# Fitting an antibody to an HPr phosphocarrier protein

This site on the HPr family phosphocarrier protein from Paenibacillus mixes greasy helical surface with hydroxyl groups and positive charges. A binder must cover the hydrocarbon without burying polar groups that lack partners.

Target sequence: MEKQFTIKNPQGIHARPAGAIMKKATEYANAQIMLEFNGRKVSAKSITGVLTLGMKAGDIITVSAEGDQAAEAIDAVGAVLETVLD

Starting antibody Fv: VH: QVQLVQSGAEVKKPGASVKVSCKASGYNFDDYAISWVRQAPGQGIEWMGWIIGINGRTNYAQKVQGRVTMTTDRSTSTAYMDLRSLRSDDTAVYYCARLEIFYDDDSGSIDIFDVWGQGTTVTVSS VL: DVVMTQSPLSLPVTLGQPASISCRSSQSYDFLEGITLLNWFQQRPGQSPRRLIYKVSNRASGVPDRFSGSGSGTDFTLKISRVEAEDVGFYYCMQETLDSATFGGGTKVEIK

Predicted complex (target, then binder):
Amino acid sequence: MEKQFTIKNPQGIHARPAGAIMKKATEYANAQIMLEFNGRKVSAKSITGVLTLGMKAGDIITVSAEGDQAAEAIDAVGAVLETVLD
Amino acid sequence: QVQLVQSGAEVKKPGASVKVSCKASGYNFDDYAISWVRQAPGQGIEWMGWIIGINGRTNYAQKVQGRVTMTTDRSTSTAYMDLRSLRSDDTAVYYCARLEIFYDDDSGSIDIFDVWGQGTTVTVSS
Amino acid sequence: DVVMTQSPLSLPVTLGQPASISCRSSQSYDFLEGITLLNWFQQRPGQSPRRLIYKVSNRASGVPDRFSGSGSGTDFTLKISRVEAEDVGFYYCMQETLDSATFGGGTKVEIK
């Protein structure tokens, strides 16, 4: 199960937005939530993994999940990706 | 297994530059950030910044901003720290370290793992 | 800028006795709400730094249970319940934010 989301943060995904993504993902303890960009797939629960995607404003990111509440997890994490955080 | 191997000791004069290398092995270099710190003789540890392996995104400590450039070579799994306009108080052992911060569902908490290079002594003297 | 102040700067101890090191930050910074990334590092003579404790009280992999961390807000403590000869060296606290890191000035532990 997967959906695509667009990065809205003008400065891209640096440490603070990466932390927010991980925090949201941890609300779904039994879901395996992954972010994919440019052929690279990382866990949404890894702050350093998320930083390594190098996501910038306007980039389209695929969020996928398996396990409990996968659909809800995708929407929740995707909403954070589309949130502007400083 | 996982290793960071740094380049050899350097002796420089004030005003010169130094470029320290940090070659990673035993893991996928693209997946991690490399942090750089230094330690002057008999002193504490000073953070210099980090660089992301896959995309070269950097964050530098304010004290060294403007004099440091960090780069990577993904084909050789090597990170570089270039420090310019050297002064005697740049004399230090320079370390690279790999950092991983993640939430572990099994423990229910954030875990941190790091691996350190052996250090590179840089001496700046007239 | 965050300043991390350690005390004592030098800590001579007798083998088998406890040791306690304090760290105070000039300001608190939660990495995420309710999560403080306060770390302790050990540096044995001639070696690279080694993470002992992360997130205030969590022992890193392979760290003996004689090491423990505690604290909150701006005040933190590292304890060694029974000092062994291999514990000689420097100990540093560090506040992690991913956008930066600040180390304390260090505490030298030595056997008297």

All structures and changes in binding here come from computation, not measurement. HC and LC mark the antibody's heavy and light chains, each numbered sequentially; unmarked residues are the target's. Each round mutates the parent, the best design so far.

## Round 1: HC E100I, LC L32K

Q: How should this variant rank against the parent?

A: Far below it in predicted binding. In CDR-L1, LC Leu32 lies against Gly19 and Lys23, while HC Glu100 in CDR-H3 only grazes Thr48. The variant has no reliable pose. A lysine might repel Lys23, but either mutation could be responsible.

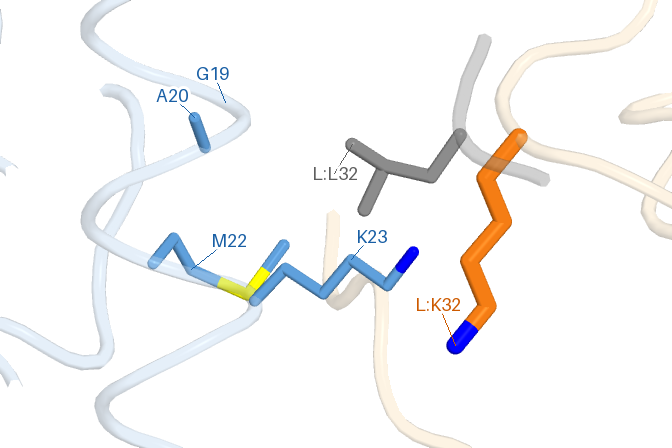
LC L32K near Gly19 and Lys23, with the old side chain gray, the new orange and target residues blue. The close-ups each come from a single predicted structure, whose polar contacts are dashed; a bond that most other predictions lack is treated as absent in the text.

## Round 2: HC I101D, HC F102P

Q: What should these mutations do to binding?

A: Probably weaken it greatly. In CDR-H3, the HC Ile101 backbone hydrogen-bonds to Ile47 and Thr48, and HC Phe102 rests on Ser46. No dependable pose remains. Proline could distort this loop, though the effects are not separated.

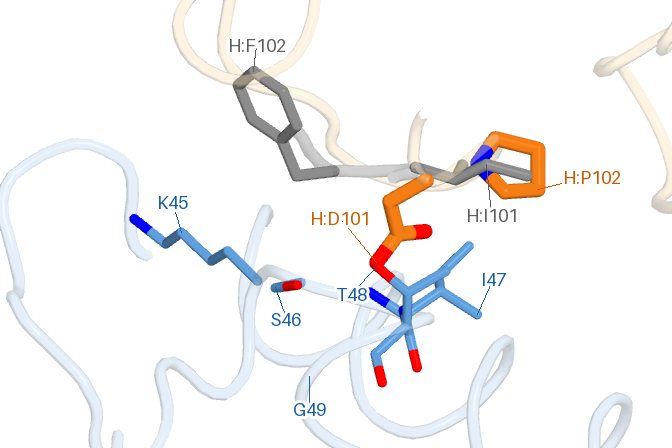
HC I101D and F102P near Ser46, Ile47 and Thr48, overlaid on the parent's pose.

## Round 3: LC L32N

Q: Does this variant bind more tightly?

A: No, much less tightly, by prediction. Replacing LC Leu32 alone leaves the pose uncertain, suggesting that Gly19 and the hydrocarbon stem of Lys23 need a nonpolar cover.

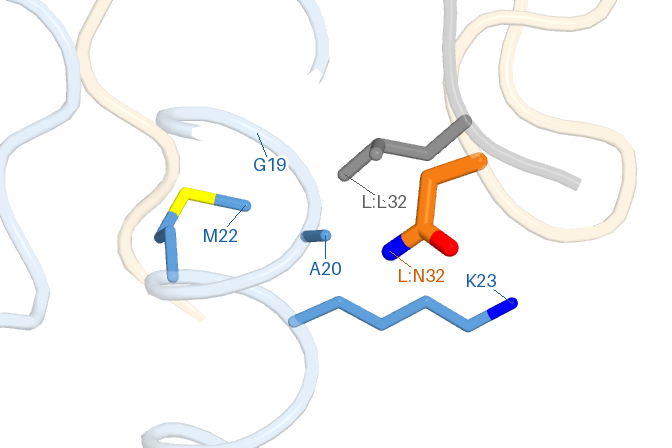
LC L32N near Gly19 and Lys23, overlaid on the parent's pose.

## Round 4: HC N55V, HC F102N

Q: Do these mutations reduce affinity?

A: Yes, predicted affinity falls sharply. HC Asn55 in CDR-H2 skims Leu51 through Gly54, and HC Phe102 covers Ser46. Without a trustworthy pose, the lost amide and lost ring are both suspects.

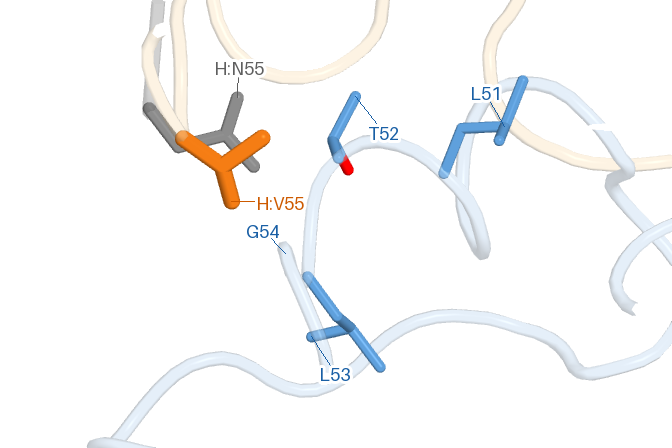
HC N55V near Leu51 through Gly54, overlaid on the parent's pose.

## Round 5: HC I110P

Q: Is this variant worse at binding?

A: Yes, it is computed to be far worse. HC Ile110 contacts Met22, whereas the variant finds no convincing pose. Proline may both remove packing and bend CDR-H3.

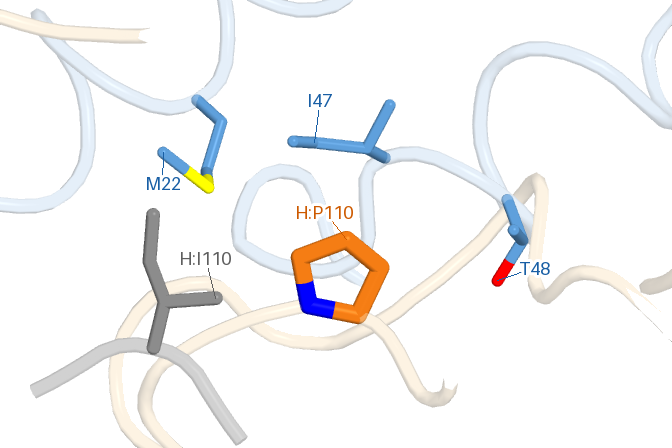
HC I110P near Met22, overlaid on the parent's pose.

## Round 6: HC D30R

Q: Is this variant predicted to be the better binder?

A: No, predicted much worse. HC Asp30 in CDR-H1 brushes Arg40 and Thr52, and arginine leaves the pose unresolved. Repulsion from Arg40, which pairs with neighboring HC Asp31, is plausible.

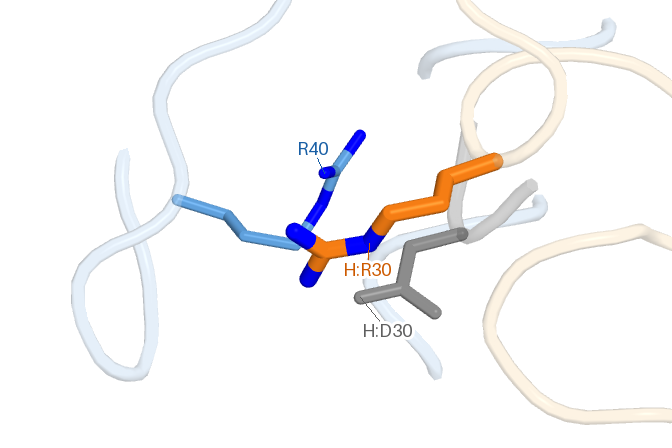
HC D30R near Arg40.

## Round 7: HC R57Y, HC D105M

Q: Where should this variant rank?

A: Well below the parent in modelled binding. HC Arg57 in CDR-H2 hydrogen-bonds to the Ile13 backbone, and HC Asp105 in CDR-H3 forms a salt bridge with Lys45. Both polar side chains go at once, and no credible pose shows which matters.

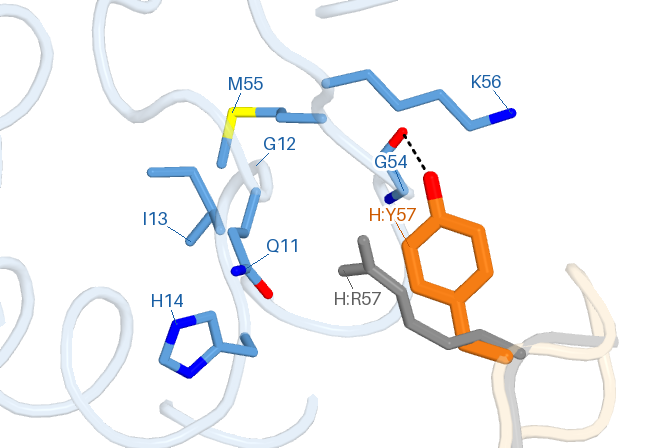
HC R57Y near Ile13 and His14.

## Round 8: HC Y32F, HC I52F

Q: What effect on binding would you expect?

A: Probably a large weakening. HC Ile52 in CDR-H2 covers Leu51 and Thr52; phenylalanine keeps only Leu51. HC position 32 grazes Thr52 either way. The pose shifts and HC Tyr103 loses its packing against Lys45, perhaps because HC Phe52 is too bulky.

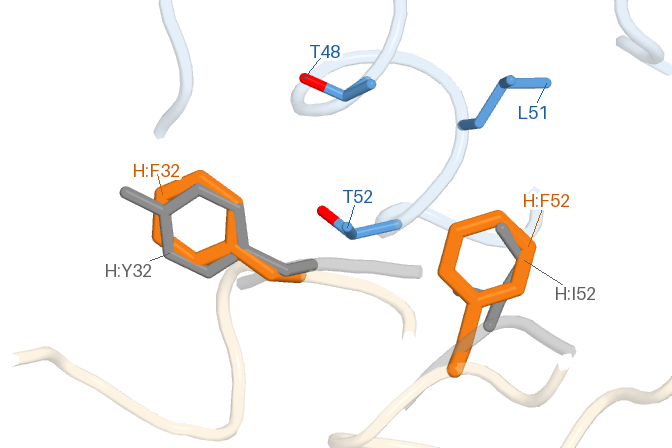
HC I52F and Y32F near Leu51 and Thr52.

## Round 9: HC S109Y, LC L98I

Q: Does this variant hold the target more tightly?

A: Yes, more tightly in the prediction, and it becomes the parent. HC Ser109 in CDR-H3 has no steady contact, but tyrosine reaches Met22 and hydrogen-bonds to Thr26, a pairing suited to its ring and hydroxyl. In CDR-L3, LC Ile98 keeps leucine's Ile47 contact and trades Ala15 for Gly19.

HC Trp50 gains Leu51, while HC Asn55 and HC Asp105 bond to the backbones of Thr52 and Asn30, respectively. HC Tyr103 and HC Ile110 leave Met22, and HC Asp105 loses packing against Lys45. Neither mutation can be credited alone.

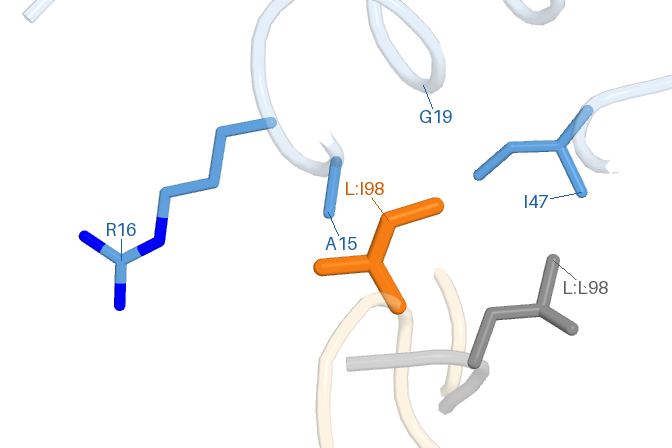
LC L98I near Ala15, Gly19 and Ile47, with the old binder overlaid on the new pose.

## Round 10: HC N59W, HC E100Q

Q: Does this pair lower affinity?

A: Yes, predicted affinity decreases. Unlike asparagine, HC Trp59 in CDR-H2 reaches Ala15 and Leu51, while HC position 100 still only skims Thr48. HC Trp50 gains Thr48, and HC Arg57 regains its Ile13 bond. These added contacts do not explain the decline.

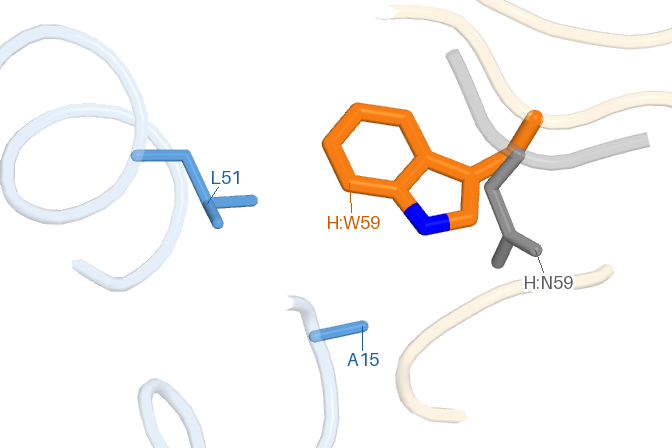
HC N59W near Ala15 and Leu51.

## Round 11: HC I52L

Q: Is this variant a poorer binder?

A: Yes, far poorer in the model. Like phenylalanine, HC Leu52 keeps Leu51 but loses Thr52. LC Ile98 also leaves Gly19, although HC Arg57 bonds to Ile13. Leucine and isoleucine are isomers, so the position of the branch seems to matter.

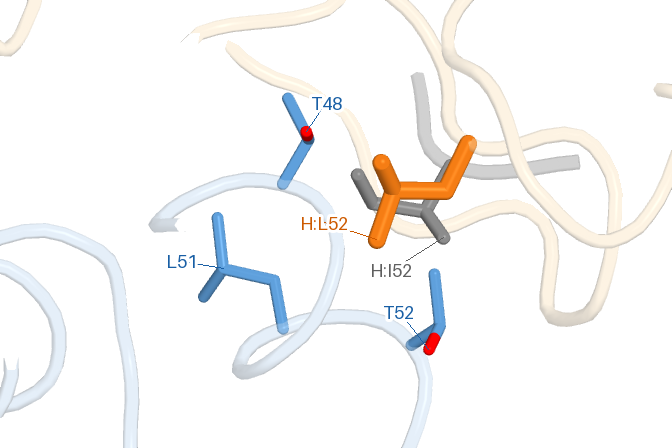
HC I52L near Leu51 and Thr52.

## Round 12: HC I52L, HC N55H

Q: Is this variant predicted to bind better?

A: No, predicted far worse. The pose changes: HC position 52 moves from Leu51 and Thr52 to Val42, Thr48 and Gly49. HC His55 meets Lys41, replacing asparagine's bonds to the Leu51 and Thr52 backbone. HC I52L is already costly alone, so histidine's share is unclear.

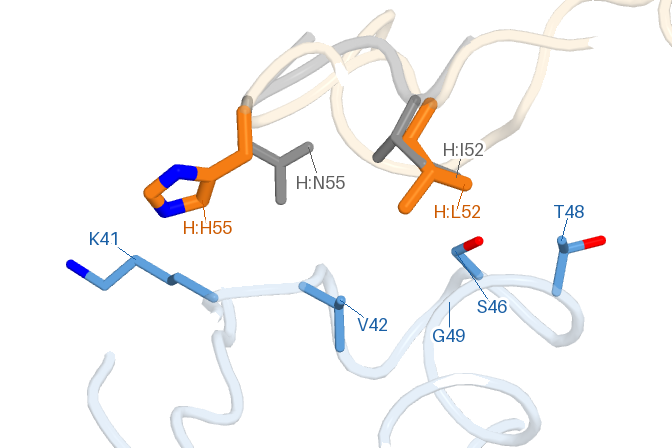
HC I52L and N55H near Lys41, Val42 and Thr48, with the old binder overlaid on the new pose.

## Round 13: HC D105A

Q: How should this variant compare with the parent?

A: Far below it in expected binding. HC Asp105 bonds to the Asn30 backbone and pairs with Lys45; alanine holds no steady contact. LC Phe31 also loses Met22. The carboxylate appears to anchor CDR-H3.

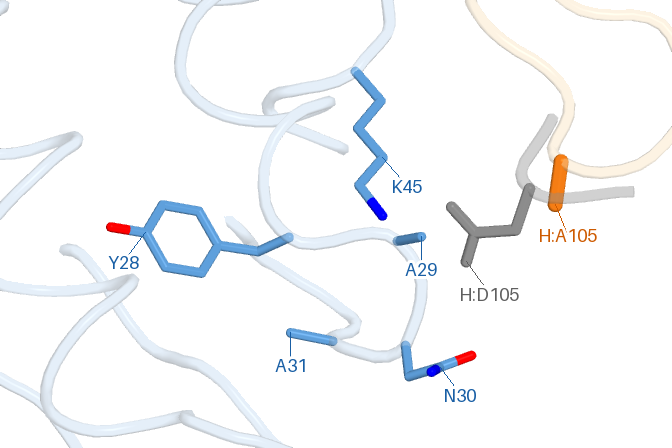
HC D105A near Asn30 and Lys45.

## Round 14: HC W50V, HC Y103L

Q: What should this pair do to binding strength?

A: Probably reduce it severely. HC Trp50 in CDR-H2 covers Ala15 and Leu51. HC Tyr103 in CDR-H3 lies against Thr26 and Lys45, bonding backbone to backbone with the latter. No reliable pose emerges, possibly because smaller side chains leave gaps at either site.

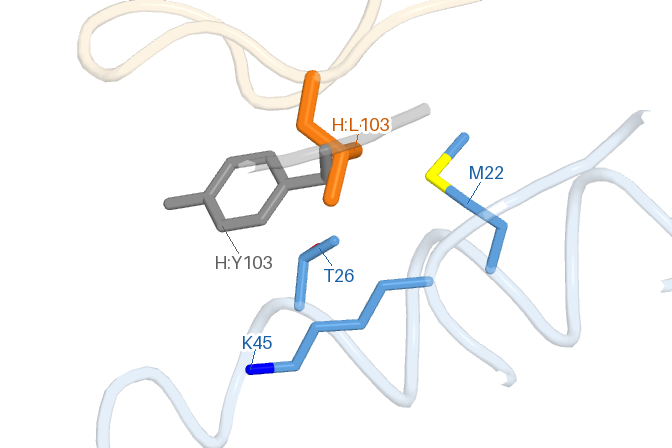
HC Y103L near Thr26 and Lys45.

## Round 15: HC D105W

Q: Does this variant bind more tightly than the parent?

A: No, it is predicted to bind far less tightly. The pose becomes uncertain without HC Asp105, the partner of Asn30 and Lys45. Small and large replacements both fare poorly, pointing to a need for the carboxylate.

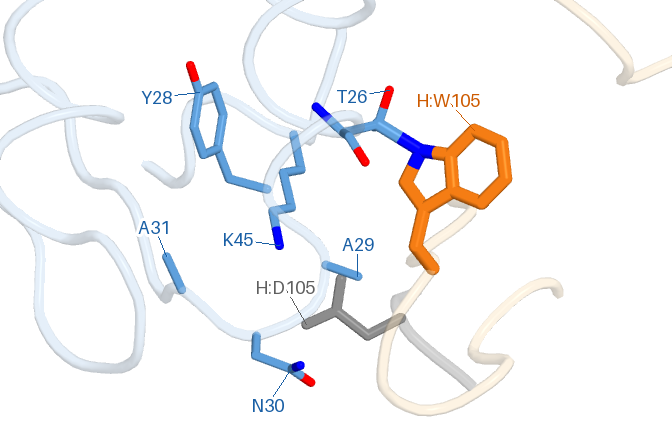
HC D105W near Asn30 and Lys45.

## Round 16: HC I101D

Q: Does this mutation reduce affinity?

A: No, predicted affinity increases, and the variant becomes the parent. HC Ile101 packs against Ile47 and hydrogen-bonds through its backbone. Aspartate bonds to the Ser46 and Thr48 side chains and the Ile47 and Thr48 backbone. A helix begins here, and its exposed amides probably suit a carboxylate.

HC Tyr109 gains Ile47. The improvement comes despite HC Phe102 leaving Ser46, and Lys45 losing both its backbone bond to HC Tyr103 and its salt bridge to HC Asp105. Round 2's result may therefore reflect the proline, though that parent differs.

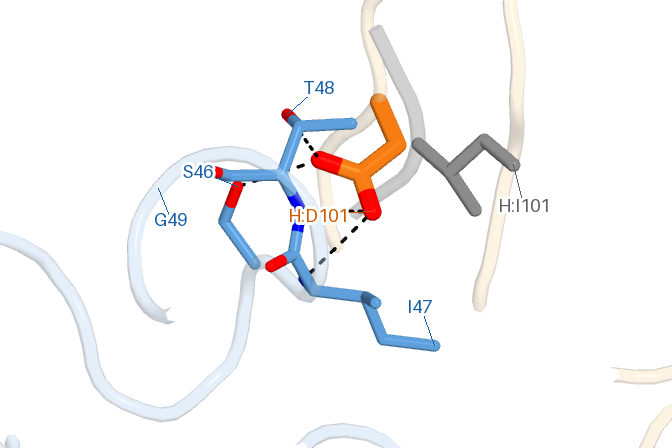
HC I101D near Ser46, Ile47 and Thr48.

## Round 17: HC R57M, LC L32F

Q: Is this variant worse at binding?

A: No, it is predicted to be better, and both mutations are kept. HC Arg57 makes only glancing contacts in the parent, whereas methionine settles against Leu51. LC Phe32 extends leucine's Gly19 contact to Ala20 and Lys23. LC Glu33 gains packing against Lys23, and LC Ile35 against Met22. Both mutations plausibly improve nonpolar coverage, but neither is tested alone.

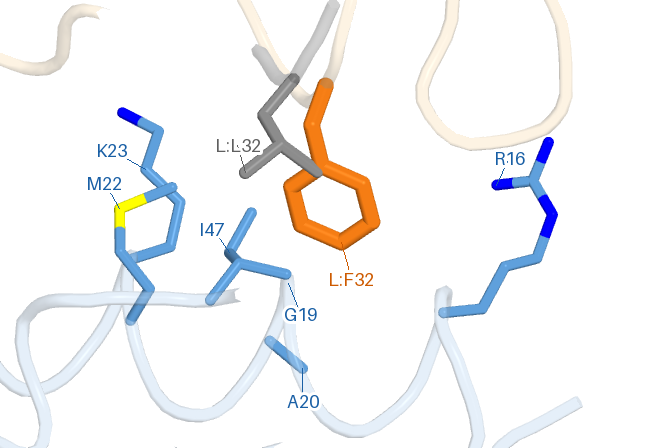
LC L32F near Gly19, Ala20 and Lys23.

## The resulting design

The best design carries HC R57M, I101D and S109Y with LC L32F and L98I. Its predicted binding is far better than the start's, and its interface is modelled confidently.

Final sequence: VH: QVQLVQSGAEVKKPGASVKVSCKASGYNFDDYAISWVRQAPGQGIEWMGWIIGINGMTNYAQKVQGRVTMTTDRSTSTAYMDLRSLRSDDTAVYYCARLEDFYDDDSGYIDIFDVWGQGTTVTVSS VL: DVVMTQSPLSLPVTLGQPASISCRSSQSYDFFEGITLLNWFQQRPGQSPRRLIYKVSNRASGVPDRFSGSGSGTDFTLKISRVEAEDVGFYYCMQETIDSATFGGGTKVEIK

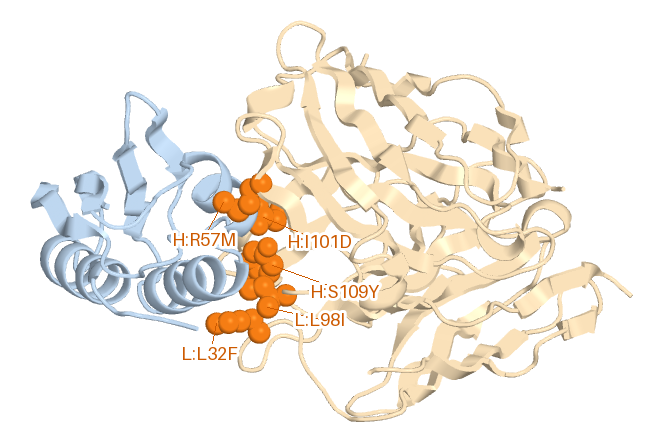
The final complex, with the target pale blue, the binder pale orange and mutated side chains as orange spheres.

## What this target wants

The predictions favor carboxylates beside backbone hydrogen-bond donors: HC Asp101 at Ser46 through Thr48, and HC Asp105 at Asn30. HC Asp31 and LC Asp99 add salt bridges to Arg40 and Arg16, respectively, though neither is tested directly.

Around Leu51 and Thr52, they favor the branched shape of HC Ile52, accompanied by nonpolar HC Trp50 and HC Met57 and the hydrogen-bonding HC Asn55. The helix from Ala15 to Thr26 appears to suit broad, largely nonpolar side chains: LC Phe32, LC Ile98, HC Tyr103 and HC Tyr109.

The predictions discourage polar residues at LC 32, arginine at HC 30, replacing HC Ile52 or HC Asp105, and the prolines tried in CDR-H3. Extra contacts alone do not guarantee better predicted binding.